# Substitutions in a minibinder against a lactose/cellobiose IIB subunit

The target is the lactose/cellobiose-specific IIB subunit of a phosphotransferase system from Lactobacillus iners.

Target sequence: MNKKVTIACTTGLSASILVTKIKQLITDDAITIESTTASQIADIIKQQKTDLLLLAPQLAYLRDQVNELILQKSNNKILVRYISIDLYSQLNANQTLEQIKKIL

Starting binder, 67 residues: SEEERRVKIFRILLKSPDISLEEKFRALVNLEISFINNGVPEEEVERIFKELYKEFKEVYEEEEENN

Predicted complex (target, then binder):
């Protein structure tokens, strides 16, 4: 079954760089990946548009707000995880994809 | 302002041939986090870093094409 992963940062631009690199490593349809902005997070959670939401380190300050949004939707199944600054700043697509597969 | 000075320093760093793409990206991400933590308004952070990430992406894509 296809799983959707969304990486969020402030404007989507830093995440899009990492997403592009990860897409080059994906060889089958098991995982679909995209980037998004902080402003879209609420809609993504409310409409359950993804299976895994990865938050870039710039968005650590939103942790409590995101958790509250997840809890407000009693049937929400979205997994939320944070990318460490070390992993994110290295633009390490291989390690990021390995962590994604471990979560899913 | 202190923010303007830090942006100028990053742009100098971005042009340096001695600093890797990964180090440049780390510096940019850390700069963004610092502006957020210092209370720079969200709209201003968005405006500034939209521009800086576009500049980084241009450098990144040029180096990818030449390799």
């Amino acid at each position: 079954m296809n799983k959707k992963v969304t990486i969020a940062c402030t404007t989507g631009l830093s995440a899009s760089i990492l997403v592009t690199k990860i897409k080059q490593l994906i060889t089958d349809d098991a995982i679909t990946i995209e980037s998004t902005t902080a402003s879209q997070i609420a809609d993504i959670i409310k409409q359950q548009k993804t299976d895994l939401l990865l938050l870039a380190p710039q968005l650590a300050y939103l942790r409590d707000q995101v958790n509250e949004l997840i809890l407000q939707k009693s049937n929400n199944k979205i997994l939320v995880r944070y990318i460490s600054i070390d992993l994110y700043s290295q633009l390490n697509a291989n390690q990021t994809l390995e962590q994604i597969k471990k979560i899913l | 302002s202190e923010e303007e000075r830090r942006v100028k320093i990053f742009r100098i760093l971005l042009k340096s041939p001695d600093i890797s793409l990964e180090e440049k990206f780390r510096a940019l991400v850390n700069l963004e986090i610092s502006f957020i933590n210092n209370g720079v308004p969200e709209e201003e952070v968005e405006r500034i870093f939209k521009e800086l990430y576009k500049e980084f992406k241009e450098v990144y894509e040029e180096e990818e094409e030449n390799n």

The target's site combines helical residues (Leu13, Ser14, Ser16, Ile17, Lys21, Tyr61, Ile85, Asp86, Tyr88, Ser89 and Gln90) with loop residues (Thr10, Thr11, Pro57, Gln58 and Leu91). The binder meets it with its second and third helices.

Every structure and binding effect described here comes from computation, not measurement. Each design makes one substitution in the parent, meaning the best design so far, and is compared with it.

## Y53L

Tyr53, on the binder's third helix, rests against the target's Leu13 and Ser14 and hydrogen-bonds to its Gln58. With leucine here, the design is predicted to bind more weakly. Leu53 still reaches Leu13 and Ser14, but it has no hydroxyl to offer Gln58, which may account for the loss.

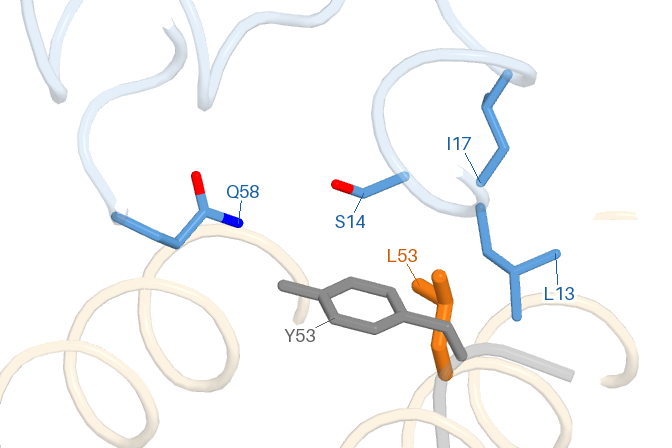
Y53L with the target's Leu13, Ser14, Ile17 and Gln58; in close-ups the old side chain is gray, the new one orange and the target's residues blue. The close-ups each come from a single predicted structure, whose polar contacts are dashed; some don't hold up in repeat predictions, and the text doesn't count them.

## Y53I

Isoleucine, which branches nearer the backbone, replaces the same tyrosine. Weaker binding is again predicted, with the target's Leu13 and Ser14 still touched and the bond to Gln58 gone. Both results suggest that a smaller aliphatic group cannot stand in for the ring and its hydroxyl.

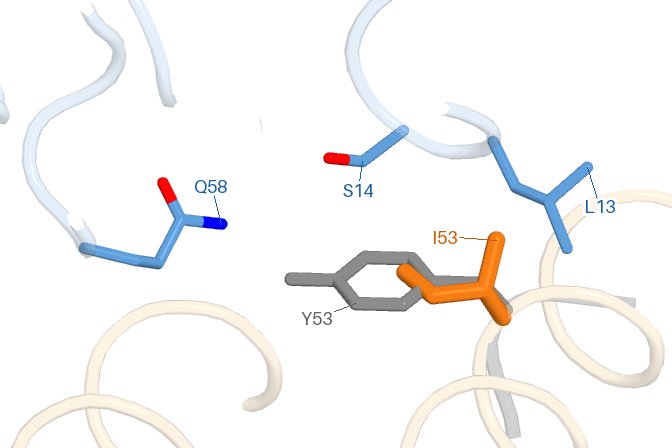
Y53I beside the target's Leu13, Ser14 and Gln58.

## E32N

Glu32, on the binder's second helix, hydrogen-bonds to the target's Thr10 and Gln58 and lies against the latter. The asparagine design is predicted to bind much more weakly. It yields no reliable bound structure, so its contacts cannot be read. Asparagine is both shorter and neutral, and either difference could matter.

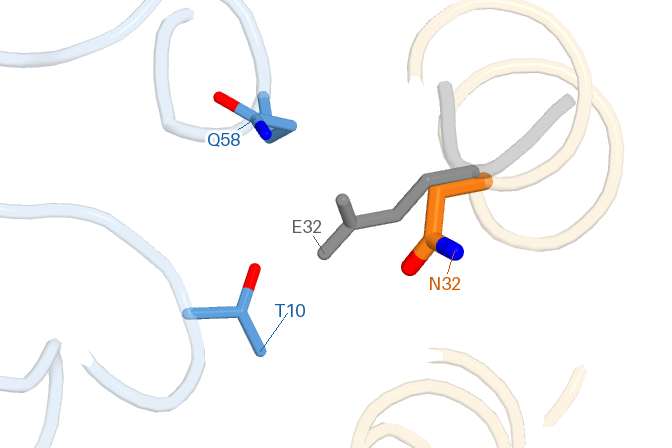
E32N overlaid on the parent's pose, with the target's Thr10 and Gln58.

## E32Q

Glutamine keeps the length with which Glu32 reaches the target's Thr10 and Gln58, but removes its charge. This design too is predicted to bind much more weakly, and its placement is uncertain. Length alone thus seems insufficient: the site probably favors a carboxylate, a stronger hydrogen-bond acceptor than an amide.

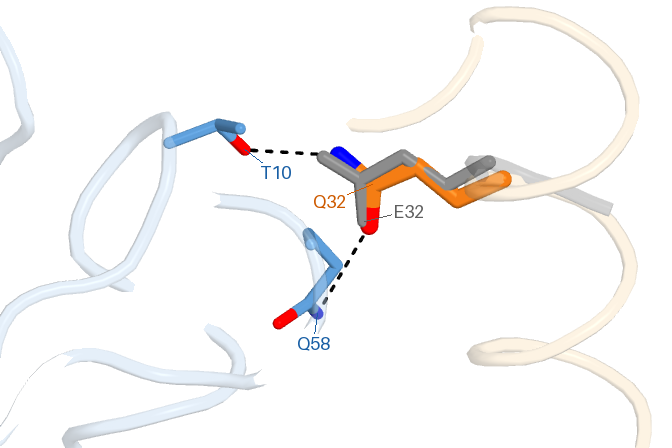
E32Q near the target's Thr10 and Gln58.

## F25I

Phe25, on the binder's second helix, sits among the target's Ser14, Tyr88, Ser89 and Leu91. Isoleucine is predicted to make binding much weaker, and no dependable complex emerges. Its short, branched side chain may fit poorly where the ring lay, although there are no contacts to confirm this.

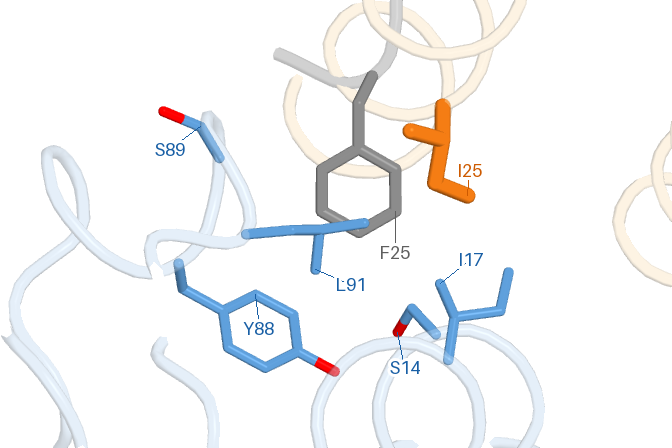
F25I amid the target's Ser14, Ile17, Tyr88, Ser89 and Leu91.

## E22H

The binder's Glu22, also on the second helix, leans on the target's Gln90. With histidine, predicted binding is about the same, and the parent stays. His22 makes the same contact, suggesting that it does not depend on a negative charge.

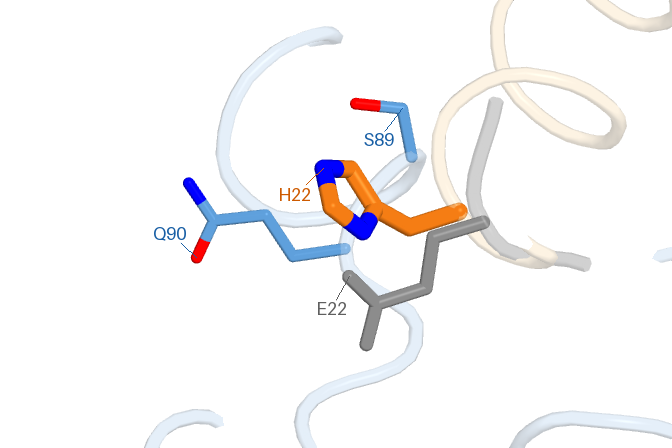
E22H alongside the target's Ser89 and Gln90.

## F25M

Methionine replaces the binder's Phe25 between the target's Ser14, Tyr88, Ser89 and Leu91. The design is predicted to bind more tightly and becomes the parent.

Met25 touches only Tyr88 and Ser89. Elsewhere, the binder's Lys50 gains contact with the target's Thr11, and its Tyr60 with Leu91. The binder's Arg26 loses a hydrogen bond to Ser89, while its Val29 and Ile33 part from Gln58 and Pro57, respectively. Flexible, unbranched methionine may let the helices settle in a way isoleucine cannot, but these mixed changes do not clearly explain the gain.

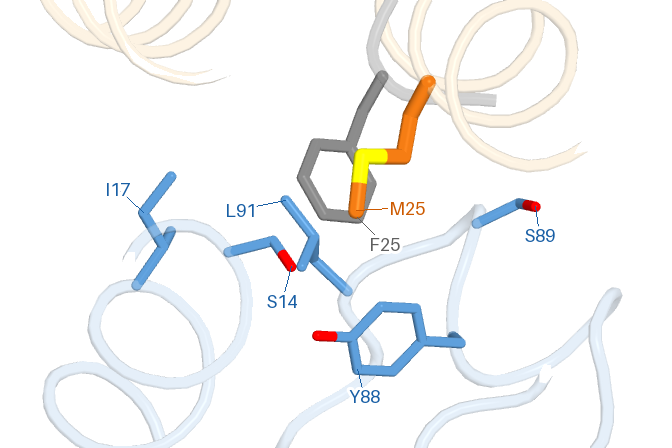
F25M with the target's Ser14, Ile17, Tyr88, Ser89 and Leu91.

## R26T

Arg26, on the binder's second helix, forms a salt bridge with the target's Asp86 and lies against its Ser89. Much weaker binding is predicted for threonine. Thr26 touches and hydrogen-bonds to Ser89, and the binder's Ile33 regains the target's Pro57, but the salt bridge is gone. The new contacts apparently cannot make up for that charge pair.

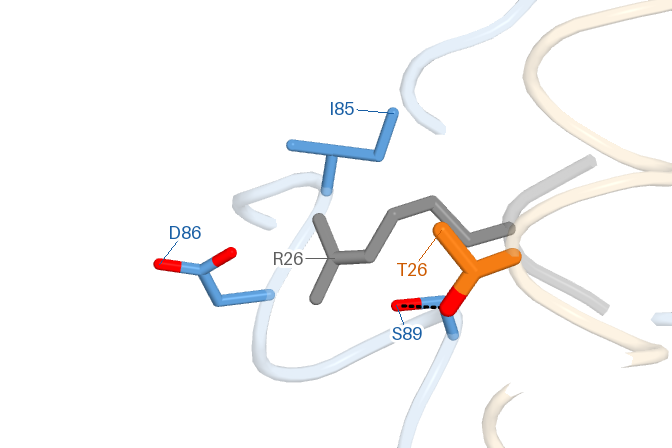
R26T facing the target's Ile85, Asp86 and Ser89.

## E42T

Glu42, on the binder's third helix, only grazes the target's Tyr61. The threonine design is predicted to bind more tightly, so it is carried forward along with Met25. Thr42 has no persistent contact with the target, leaving the improvement unexplained by the interface. An indirect effect on the binder's helix or overall charge is possible.

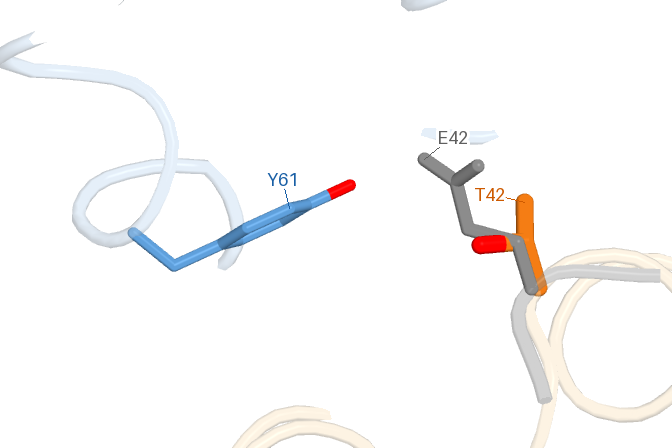
E42T and the target's Tyr61.

## K57D

In this parent, Lys57 on the binder's third helix touches the target's Ile17. Aspartate is predicted to weaken binding greatly. Asp57 still touches Ile17, so the contacts do not show why. The substitution reverses the charge and shortens the hydrocarbon chain, and a carboxylate may be a poor neighbor for isoleucine.

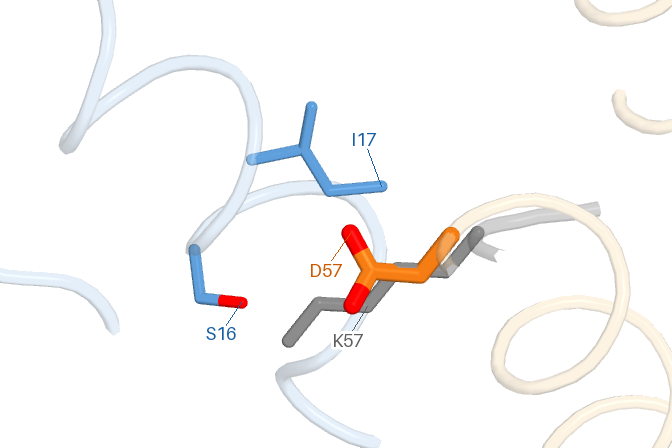
K57D next to the target's Ser16 and Ile17.

## E32N with Met25 and Thr42

Asparagine again replaces the binder's Glu32, which still hydrogen-bonds to the target's Thr10 and Gln58 in the newer parent. The design is predicted to bind much more weakly, once more without a trustworthy bound structure. The intervening substitutions do not appear to have eased the dependence on glutamate.

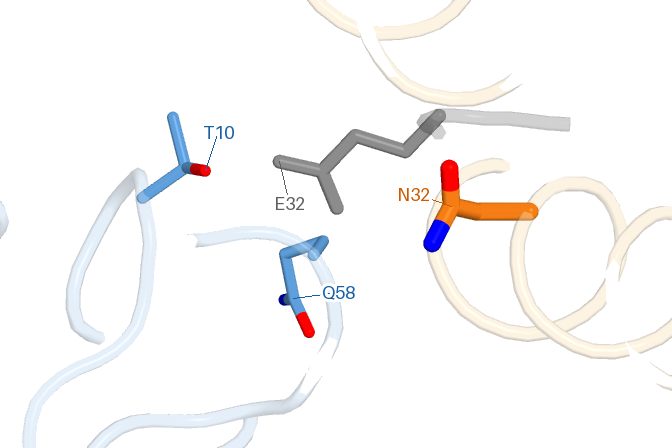
E32N in the newer parent, with the target's Thr10 and Gln58.

## E32D

Aspartate keeps the charge that Glu32 presents to the target's Thr10 and Gln58, on a chain one carbon shorter. Predicted binding is far weaker. Asp32 hydrogen-bonds to Thr10 and touches Gln58, but no longer hydrogen-bonds to it. Together, glutamine and aspartate separate charge from length, and imply that the position needs both.

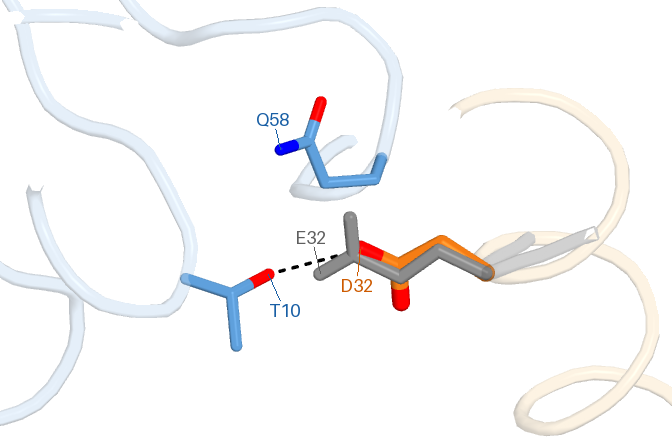
E32D beside the target's Thr10 and Gln58.

## M25H

The binder's Met25, which touches the target's Tyr88 and Ser89, changes to histidine. Tighter binding is predicted, and this design becomes the parent, keeping Thr42.

His25 recovers the contacts that phenylalanine had with the target's Ser14 and Leu91 while keeping Tyr88 and Ser89. It also hydrogen-bonds to Ser14 and to the backbone of Tyr88 and Ser89. Elsewhere, the binder's Lys57 gains a hydrogen bond to the target's Ser16. The pocket is partly polar, and imidazole probably suits it by both filling space and engaging groups that phenylalanine, isoleucine and methionine leave without a good partner.

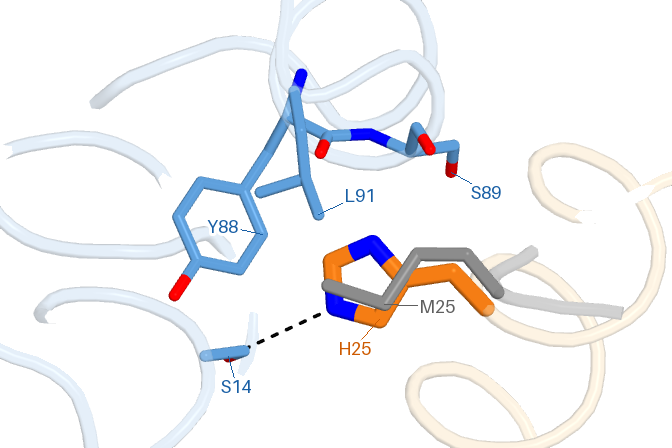
M25H among the target's Ser14, Tyr88, Ser89 and Leu91.

## K57W

The binder's Lys57 now hydrogen-bonds to the target's Ser16 as well as touching Ile17. With tryptophan, the design is predicted to bind much more weakly. Trp57 keeps Ile17 but loses the bond to Ser16. The binder's His25 also loses packing against the target's Ser14, and its Phe56 leaves Ile17 and Leu91. The bulky ring may push neighboring surfaces apart. Alongside the aspartate result, this suggests a preference for a long, slender, positive side chain.

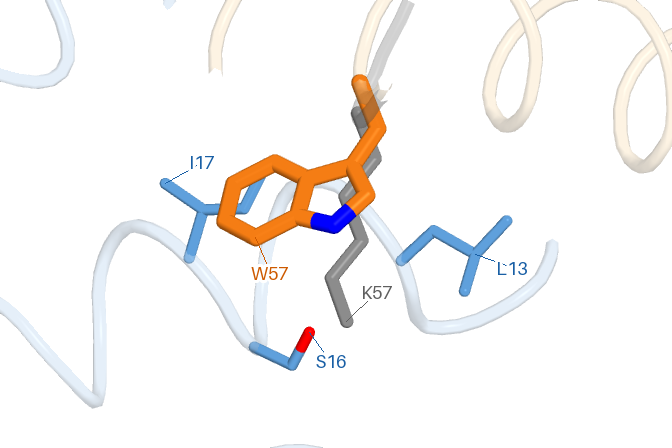
K57W near the target's Leu13, Ser16 and Ile17.

## R26I

Isoleucine replaces the binder's Arg26, which still pairs with the target's Asp86 and touches Ser89. The prediction is for much weaker binding. Ile26 keeps Ser89 but cannot form a salt bridge, and the binder's Glu22 and Phe56 lose contact with the target's Ser89 and Leu91, respectively. Polar threonine and nonpolar isoleucine both forfeit Asp86, making that the likeliest shared cause, though both are also branched in a way that helices tend to disfavor.

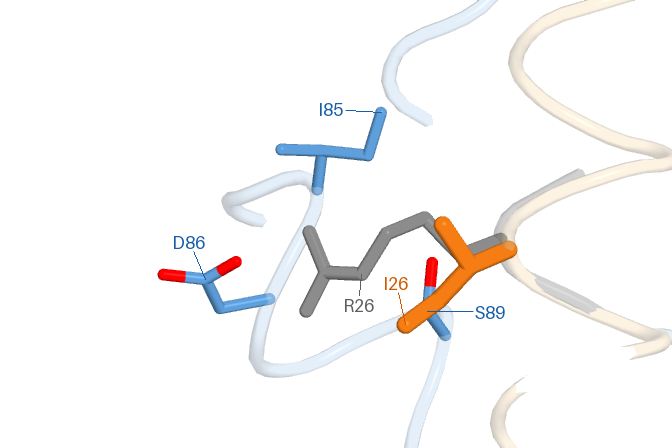
R26I opposite the target's Ile85, Asp86 and Ser89.

## F49Y

Phe49, on the binder's third helix, makes only glancing contact with the target's Thr11. Tyrosine is predicted to bind more weakly, and the parent is kept. Tyr49 is just as marginal to the interface, so the contacts offer no explanation. The added hydroxyl might disturb the binder's own packing.

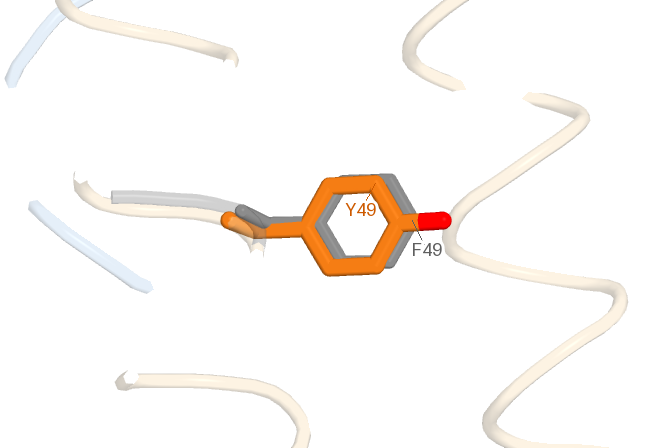
F49Y, with no target residue close enough to be drawn.

## What the target favors

The best design is the one made by M25H. Relative to the starting binder it carries F25H+E42T, and it is predicted to bind much more tightly, with a confidently modelled interface.

Final sequence: SEEERRVKIFRILLKSPDISLEEKHRALVNLEISFINNGVPTEEVERIFKELYKEFKEVYEEEEENN

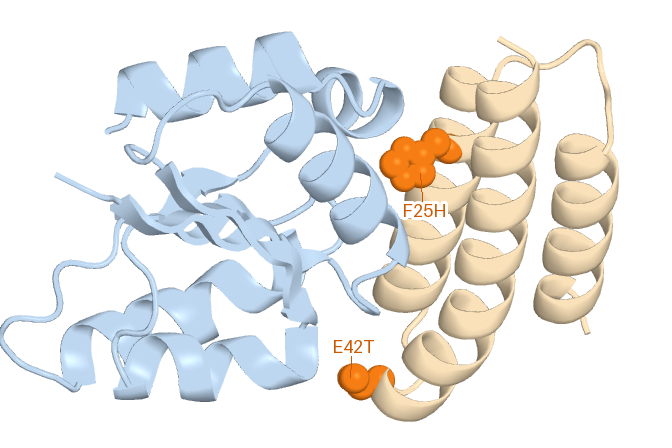
The final complex, with the target pale blue, the binder pale orange and the side chains that differ from the start as orange spheres.

On the binder's second helix, the predictions favor well-matched polar groups. Position 25 does best with histidine, a ring able to hydrogen-bond to the target's Ser14 and the backbone of Tyr88 and Ser89. Position 26 favors arginine opposite Asp86, and position 32 favors the length and charge of glutamate for Thr10 and Gln58. Position 22 accepts glutamate or histidine. The binder's Val29, Ile33 and Ile36 supply nonpolar contact around these, though none is varied here.

On the third helix, the predictions favor tyrosine at 53 against the target's Leu13 and Ser14. Its bond to Gln58 is absent from the final model, so the ring may matter in its own right. Lysine suits 57, beside the target's Ser16 and Ile17, while the untested Phe56 and Tyr60 cover the target's Ile17 and Leu91. At the margins, threonine is preferred at 42 and phenylalanine at 49, for reasons the contacts do not reveal.

The predictions argue against isoleucine at 25, short neutral residues at 26, shortening or neutralizing the glutamate at 32, small aliphatic groups at 53, and an acid or a bulky ring at 57.